# Designing a nanobody against a Vulcanimicrobiota DinB-like domain-containing protein

Target, a DinB-like domain-containing protein from Vulcanimicrobiota bacterium: MSAARARARRYGLRVVFADLGDWAACELLAEYDARNREIRVNRRVAGSLRGTELRRFVDLAVAHELYHHREAIGEVRRLEKRSEREAAADAFALTVVALQ

Starting nanobody, numbered sequentially along the chain: QVQLVESGGGLVQAGGSLRLSCAASRRTEFLNAIAWFRQAPGKEREFVAKIRLLGGGTTYGDSVKGRFTISRDKGKNTVYLQMDSLKPEDTAVYYCAARRLFYKRPGENGYDYWGQGTQVTVSS

This is the structural model for those sequences.
Amino acid sequence: MSAARARARRYGLRVVFADLGDWAACELLAEYDARNREIRVNRRVAGSLRGTELRRFVDLAVAHELYHHREAIGEVRRLEKRSEREAAADAFALTVVALQ
Amino acid sequence: QVQLVESGGGLVQAGGSLRLSCAASRRTEFLNAIAWFRQAPGKEREFVAKIRLLGGGTTYGDSVKGRFTISRDKGKNTVYLQMDSLKPEDTAVYYCAARRLFYKRPGENGYDYWGQGTQVTVSS
């Protein structure tokens, strides 16, 4: 099990694959659902990948959305601007994946 | 901060070809996708093509499918748009844009970094 998925499990989050839609210019890659304690990875994107690339995508997606859970439970400070929050989540995800 | 620089635009006869380049100035590991958009005078900006940096998956706008090909040179942090069978309707300023790893908004608003654009003119 990857470090990202193991971390999500320790927080009590499920990782599931779901169809999150498909748009030409931009599609949702993953999302965090605080109510259902769930990280949803877009099955359409995952289904287009294999092997190492699939593992990397899933790990980055899970780590990114886990960061949003950490914001929701007050473990990290929630920055004012949405763009800043997303950049912090990306930075966290890259750090988690690099440590594997 | 990523800077995107387009090149390769110009004047070409209908039926001709051009290849646009988009060079990223810095690290691309925090980018998910690079895309081309275009804008003709008096019209809204239109999605042309996208390449996802992980896996290399490509998506095309309906008006360019089968004529345009987006590709990437990993070693040079460069994305290309090969435009074949050009039509006068393809005349526009072409913009390169990049999207952060998981930042999401619909359409062009999902792209945080934009180049200055390169003119493509297709004569009849």

All structures and binding changes here are computed predictions, not laboratory measurements.

## Variant 1: G55L/Y103E/N109D

In the binder's CDR2, Gly55 grazes target Leu49 and Glu53. In CDR3, Tyr103 rests against target Ser83 and Glu86, while Asn109 has no stable partner. This variant is predicted to bind more strongly than the starting design and becomes the baseline.

Leu55 meets target Trp23, Val45 and Leu49, Glu103 forms a salt bridge with target Arg82, and Asp109 stays unengaged. The pose shifts, pulling binder Phe47 and Thr59 off target Ala24. Covering a hydrophobic patch and pairing a charge are both plausible gains, though their contributions cannot be separated.

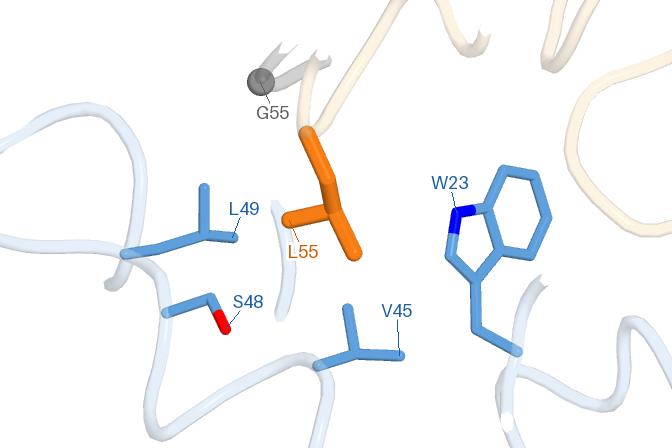
G55L beside target Trp23, Val45, Ser48 and Leu49, with the old binder overlaid on the new pose (old residue gray, new orange, target blue). Dashes in these pictures mark polar contacts in a single prediction; some don't hold up in repeat predictions, and the text doesn't count them.

## Variant 2: K50S/L54A/R99Q

Binder Lys50 and Arg99 both form salt bridges with target Glu27, and Leu54 leans on target Phe57. Modelled binding falls sharply, so the baseline stays. No reliable pose emerges, perhaps because Glu27 loses these positive partners just as a hydrophobic contact is trimmed.

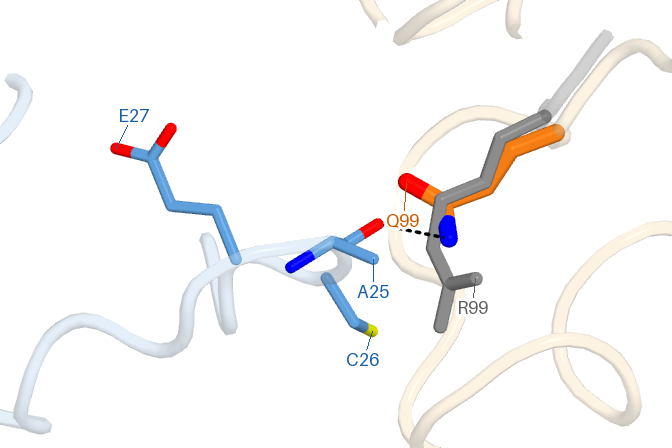
R99Q with target Ala25, Cys26 and Glu27.

## Variant 3: R52K/L54Y/E103L

Binder Arg52 lies against target Trp23, Leu54 against target Phe57, and Glu103 pairs with target Arg82. The complex is likely much looser than the baseline's, and its geometry is uncertain. Leucine cannot keep the salt bridge, and lysine lacks arginine's flat guanidinium group, but the tyrosine's bulk could also be responsible.

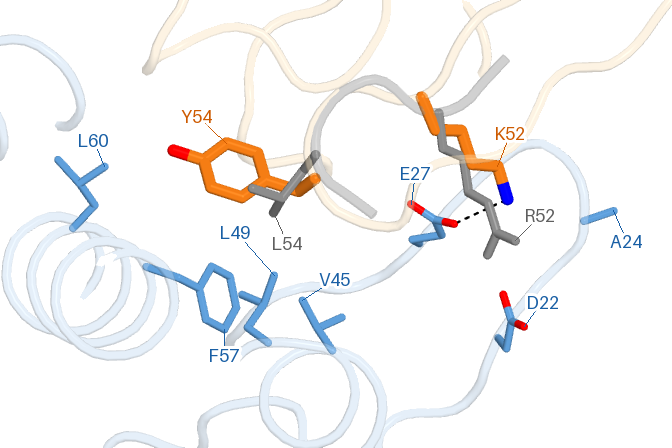
L54Y and R52K near target Glu27, Val45, Leu49 and Phe57.

## Variant 4: R52G/R99T/L101V

Binder Arg52, Arg99 and Leu101 engage target Trp23, Glu27 and Leu29, respectively. This binder is predicted to bind far more weakly than the baseline, with no dependable placement. Every edit shortens a contacting side chain, which probably costs both buried surface and charge pairing.

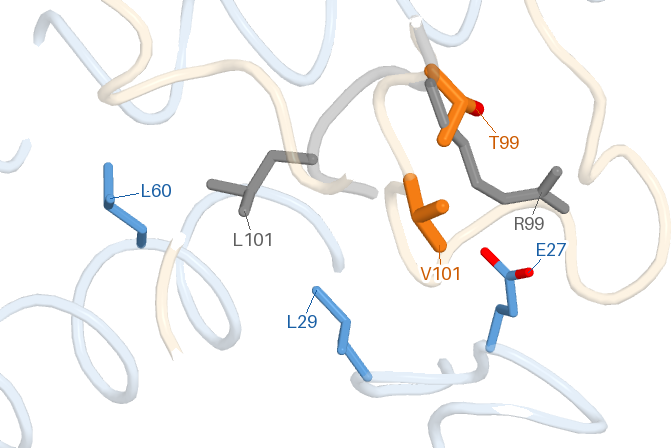
L101V and R99T overlaid on the earlier design's pose, with target Glu27, Leu29 and Leu60.

## Variant 5: R99P/L101E

These edits replace the binder's Arg99 bridge to target Glu27 and its Leu101 contact with target Leu29. Computed binding drops steeply, and the binder finds no convincing position. Proline may distort CDR3, while glutamate brings a charge to a greasy surface.

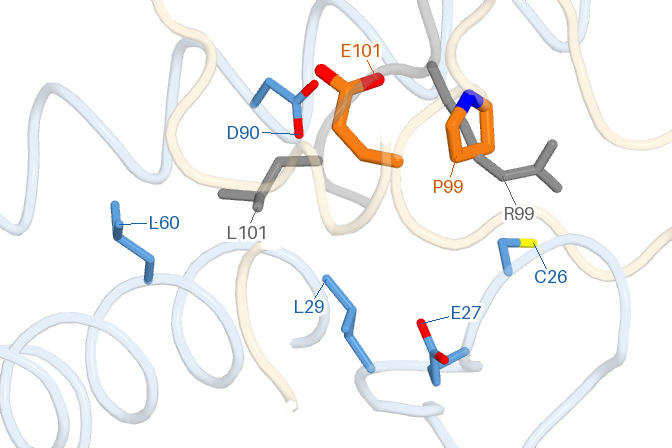
L101E and R99P near target Glu27, Leu29, Leu60 and Asp90.

## Variant 6: F30L

Phe30, in the binder's CDR1, contacts target Leu94. The complex is likely tighter than the baseline's, and the edit is carried forward.

Leu30 keeps Leu94, adds target Leu60 and Asp90, and hydrogen-bonds to Asp90 through its own backbone. Binder Glu29 reaches target Ala87, although binder Lys50 loses target Glu27 and Leu55 loses target Val45. The smaller, more flexible side chain probably lets CDR1 settle closer to the target's helices.

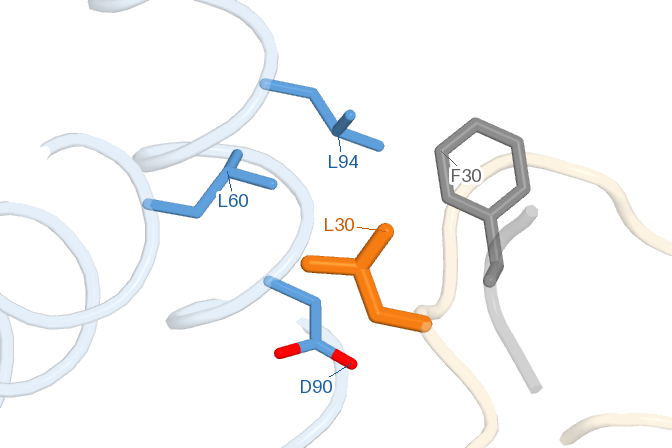
F30L with target Leu60, Asp90 and Leu94.

## Variant 7: R105H

Binder Arg105 sits against target Arg82, putting like charges together. Predicted binding is about the same, so the baseline keeps its arginine. His105 preserves the contact without the charge, suggesting that the repulsion costs little.

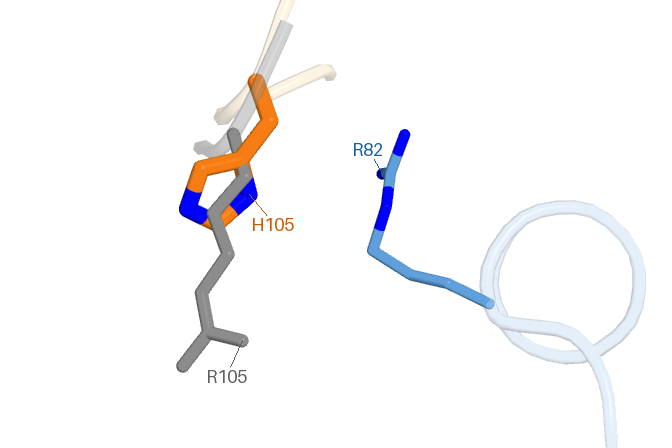
R105H beside target Arg82.

## Variant 8: L55F/L101V/F102I

Binder Leu55 touches target Trp23 and Leu49, and Leu101 touches target Leu29. Binder Phe102 nestles among target Leu29, Leu60, Ala61 and His64. Modelled binding falls far below the baseline, leaving no trustworthy pose. All the replacements are hydrophobic, so shape is the likelier problem, perhaps the beta-branched residues in CDR3.

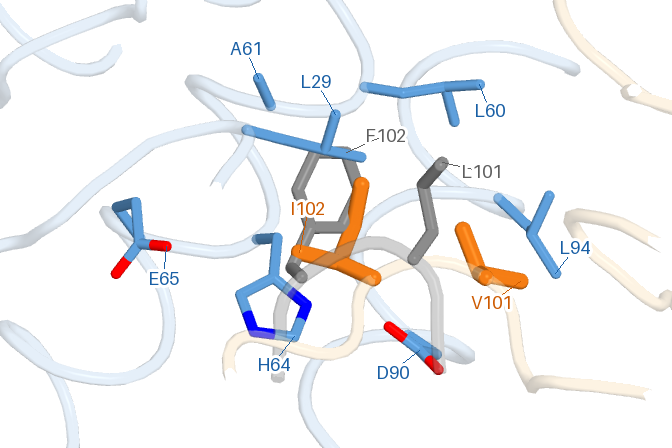
F102I and L101V near target Leu29, Leu60, Ala61 and His64.

## Variant 9: T28R/F102Y

Binder Thr28 only brushes target Ala87, Asp90, Ala91 and Leu94, whereas Phe102 occupies the pocket by target Leu60 and His64. The complex is likely much looser, with no clear binding mode. Either the long arginine or the added hydroxyl could be hard to accommodate.

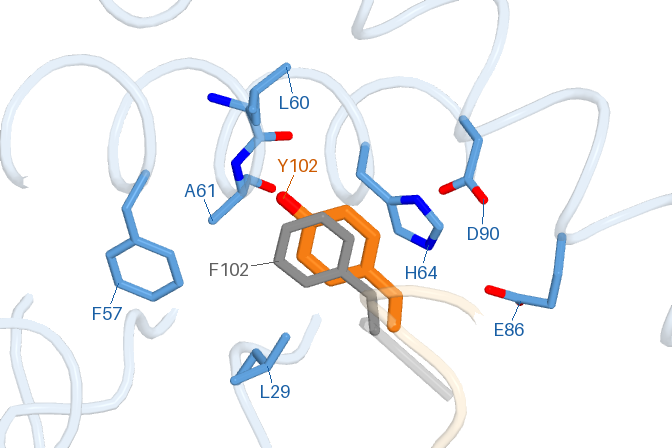
F102Y among target Leu29, Leu60, Ala61 and His64.

## Variant 10: E29Y/L54I/K104M

Binder Glu29 touches target Ala87, and Leu54 touches target Phe57. Binder Lys104 runs along target Leu28 and Glu31 and forms a salt bridge with target Glu65. This variant is expected to bind far more weakly than the baseline, and its pose is unresolved. Methionine mimics lysine's aliphatic stem but not its charge, one plausible cause among these edits.

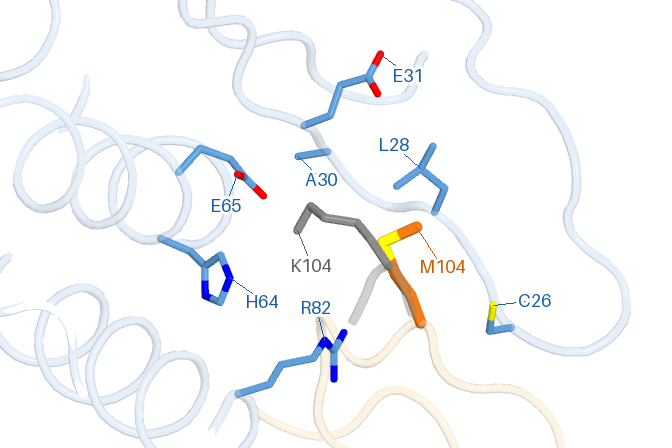
K104M near target Leu28, Glu31 and Glu65.

## Variant 11: E29L/F102T

The binder gives up Glu29, beside target Ala87, and the Phe102 ring, beside target Leu29, Leu60, Ala61 and His64. Computed binding declines sharply, and no placement is credible. A small, polar threonine would probably leave the pocket underfilled, though the CDR1 edit may contribute.

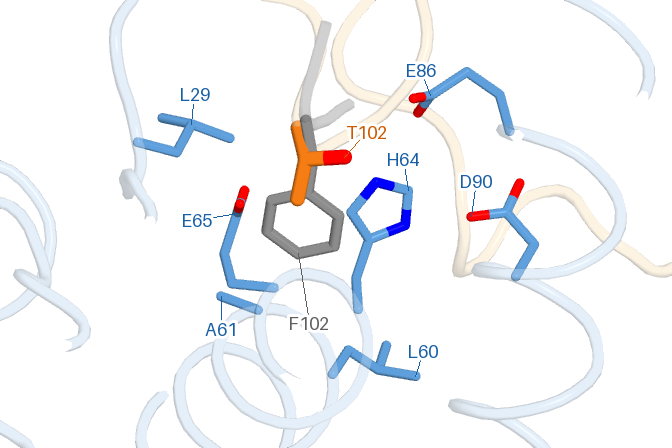
F102T with target Leu29, Leu60, Ala61 and His64.

## Variant 12: F102Y

Here the only change is a hydroxyl on binder Phe102, the ring held between target Leu29 and the helix bearing His64. The complex is likely far looser than the baseline's, again without a reliable pose. The pocket apparently cannot fit or satisfy the hydroxyl. This edit would suffice to explain variant 9, so T28R cannot be judged.

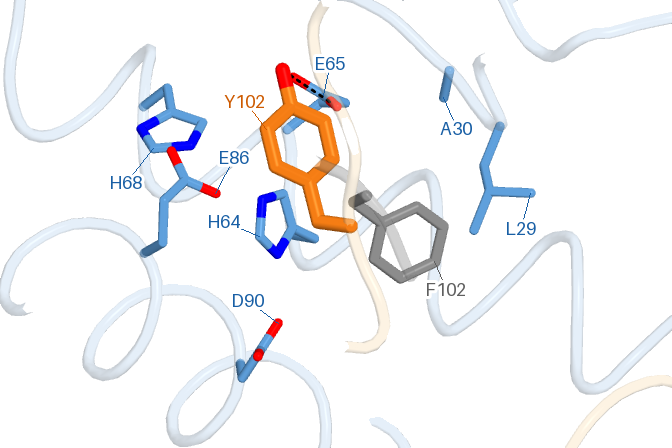
F102Y near target Leu29, Ala30, His64 and His68.

## Variant 13: G57S/G110A

Neither binder glycine, Gly57 in CDR2 or Gly110 in CDR3, makes a lasting target contact. This binder is predicted to bind more strongly and becomes the baseline.

Ser57 just reaches target Trp23, and Ala110 remains unengaged. Elsewhere, binder Glu29 trades target Ala87 for a salt bridge with target Arg56, while binder Leu55 gains target Ser48 and Arg100 gains Ala87. Binder Leu30 loses its backbone hydrogen bond. The edited residues' own contacts explain little, but replacing glycines may steady the loops.

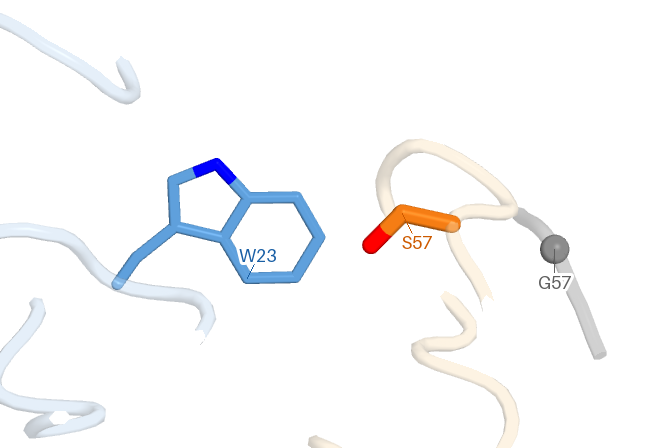
G57S beside target Trp23.

## Variant 14: L55N/K104R

Binder Leu55 covers target Trp23, Ser48 and Leu49, while Lys104 touches target Leu28 and Glu31 and pairs with target Glu65. Modelled binding moves downward, and the baseline stands.

Asn55 retains only Trp23, and neighbouring Leu54 loses target Leu49. Arg104 keeps Leu28 and hydrogen-bonds to the target's Ala30 backbone, but the Glu65 bridge is gone. Thinner hydrophobic coverage, the lost charge pair or both could account for the decline.

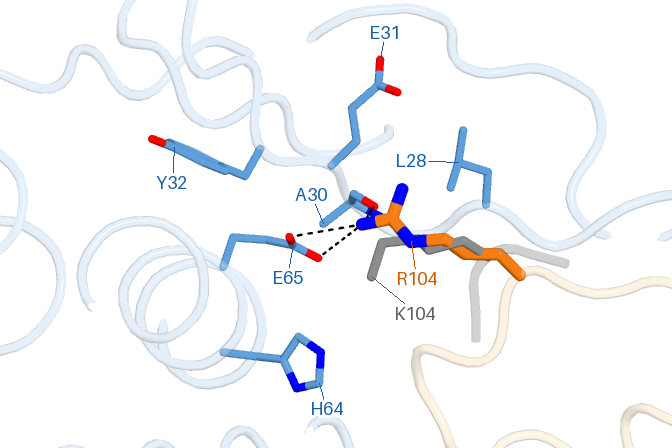
K104R with target Leu28, Ala30, Glu31 and Glu65.

## Variant 15: N32S/L55F/R100L

Binder Asn32 skims target Glu27 and Leu29, and Leu55 covers the target's Trp23 patch. Binder Arg100 hydrogen-bonds to the target's Ser83 backbone, lies along Glu86 and Ala87, and forms a salt bridge with Asp90. The complex is likely much looser than the baseline's.

The pose shifts, with Ser32 disengaged and Leu100 only grazing target Ser83 and Asp90. Phe55 leaves Trp23 for target Leu49, Glu53 and Phe57, while binder Leu54 loses Leu49 and Phe57. Losing arginine's polar anchoring and crowding CDR2 are both plausible causes.

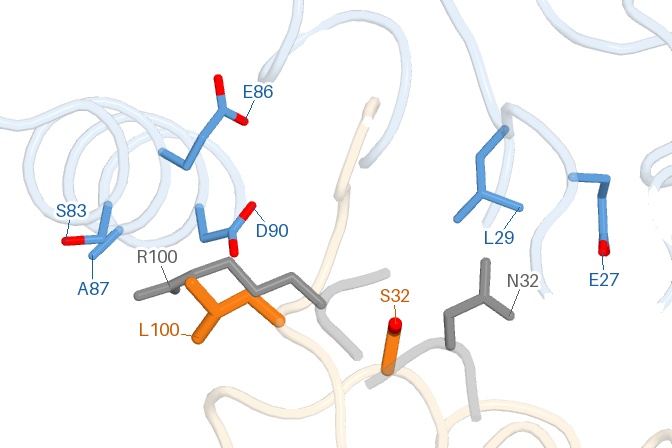
R100L and N32S near target Glu27, Leu29, Ser83 and Asp90.

## Variant 16: L55G/S57G/E103Y

These edits restore starting residues where binder Leu55 covers the target's Trp23 patch, Ser57 brushes Trp23, and Glu103 pairs with target Arg82. Predicted binding is far weaker than the baseline's.

Gly55 makes only glancing contact with target Leu49 and Glu53, while Gly57 and Tyr103 hold nothing steadily. The pose shifts, returning binder Phe47 and Thr59 to target Ala24 and costing CDR1 its contacts with target Arg56, Asp90 and Leu94. The replaced residues seem collectively to hold the favored orientation.

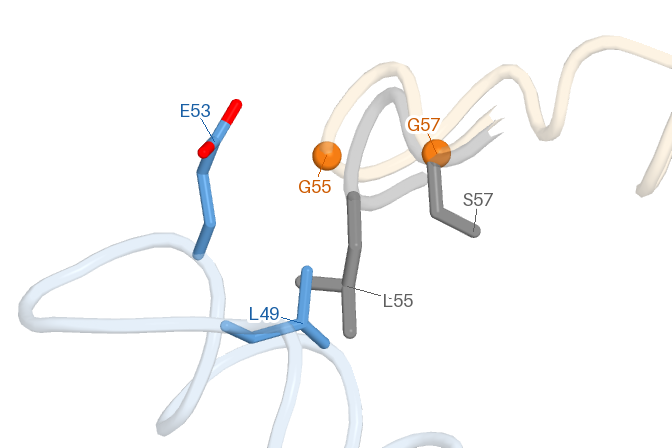
L55G and S57G near target Leu49 and Glu53, with the old binder overlaid on the new pose.

## Variant 17: R100Y/F102Y

Binder Arg100 spans the target helix from Ser83 to Asp90, and Phe102 fills its pocket, which now includes target Ala30. Computed binding falls steeply, with no dependable pose. F102Y did this alone in variant 12, so the cost of losing the Asp90 salt bridge is unknown.

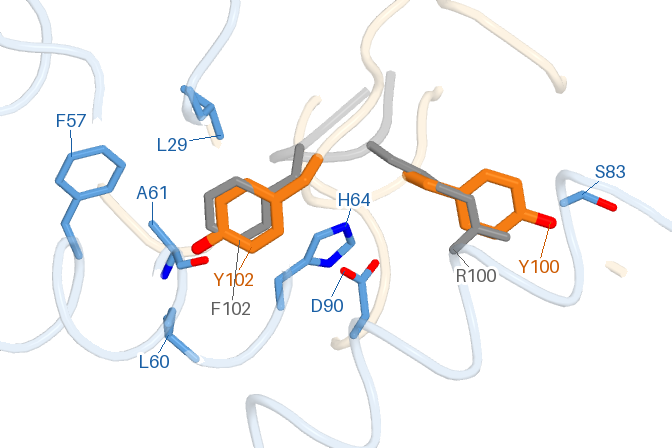
F102Y and R100Y near target Leu29, His64, Ser83 and Asp90.

## The resulting design

The best design is variant 13, carrying F30L/G55L/G57S/Y103E/N109D/G110A. It is predicted to bind far better than the start, with a confidently modelled interface.

Final sequence: QVQLVESGGGLVQAGGSLRLSCAASRRTELLNAIAWFRQAPGKEREFVAKIRLLLGSTTYGDSVKGRFTISRDKGKNTVYLQMDSLKPEDTAVYYCAARRLFEKRPGEDAYDYWGQGTQVTVSS

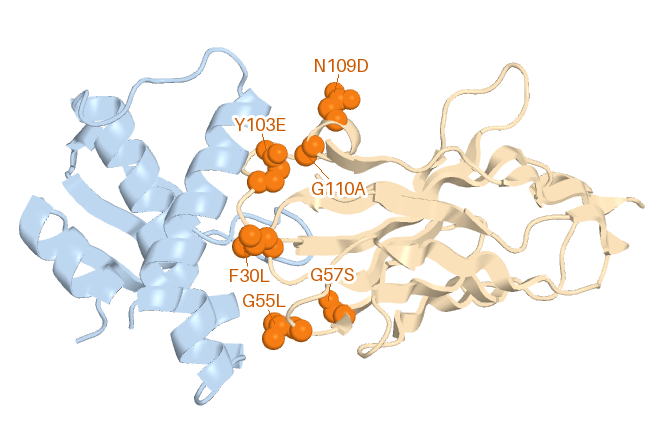
The whole final complex, with the target pale blue, the binder pale orange and side chains that differ from the start as orange spheres.

## What this target wants

The predictions favor phenylalanine at binder position 102, in the pocket formed by target Leu29, Ala30, Leu60, Ala61 and His64, with Leu101 alongside. They also favor leucine at 30, against target Asp90 and Leu94, and at 54 and 55, across target Trp23, Leu49 and Phe57.

Complementary charges surround these contacts. Binder Glu29 pairs with target Arg56, Arg52 with target Glu27, Arg100 with target Asp90, and Lys104 with target Glu65. Binder Glu103 and Asp112 both pair with target Arg82. Position 105 accepts arginine or histidine, and replacing the glycines at 57 and 110 together is favored.

The clearest thing to avoid is tyrosine at 102. The predictions also disfavor variants that strip salt bridges, alter Arg99 or reshape the contacting leucines, although those edits came only in combinations, so their individual costs remain uncertain.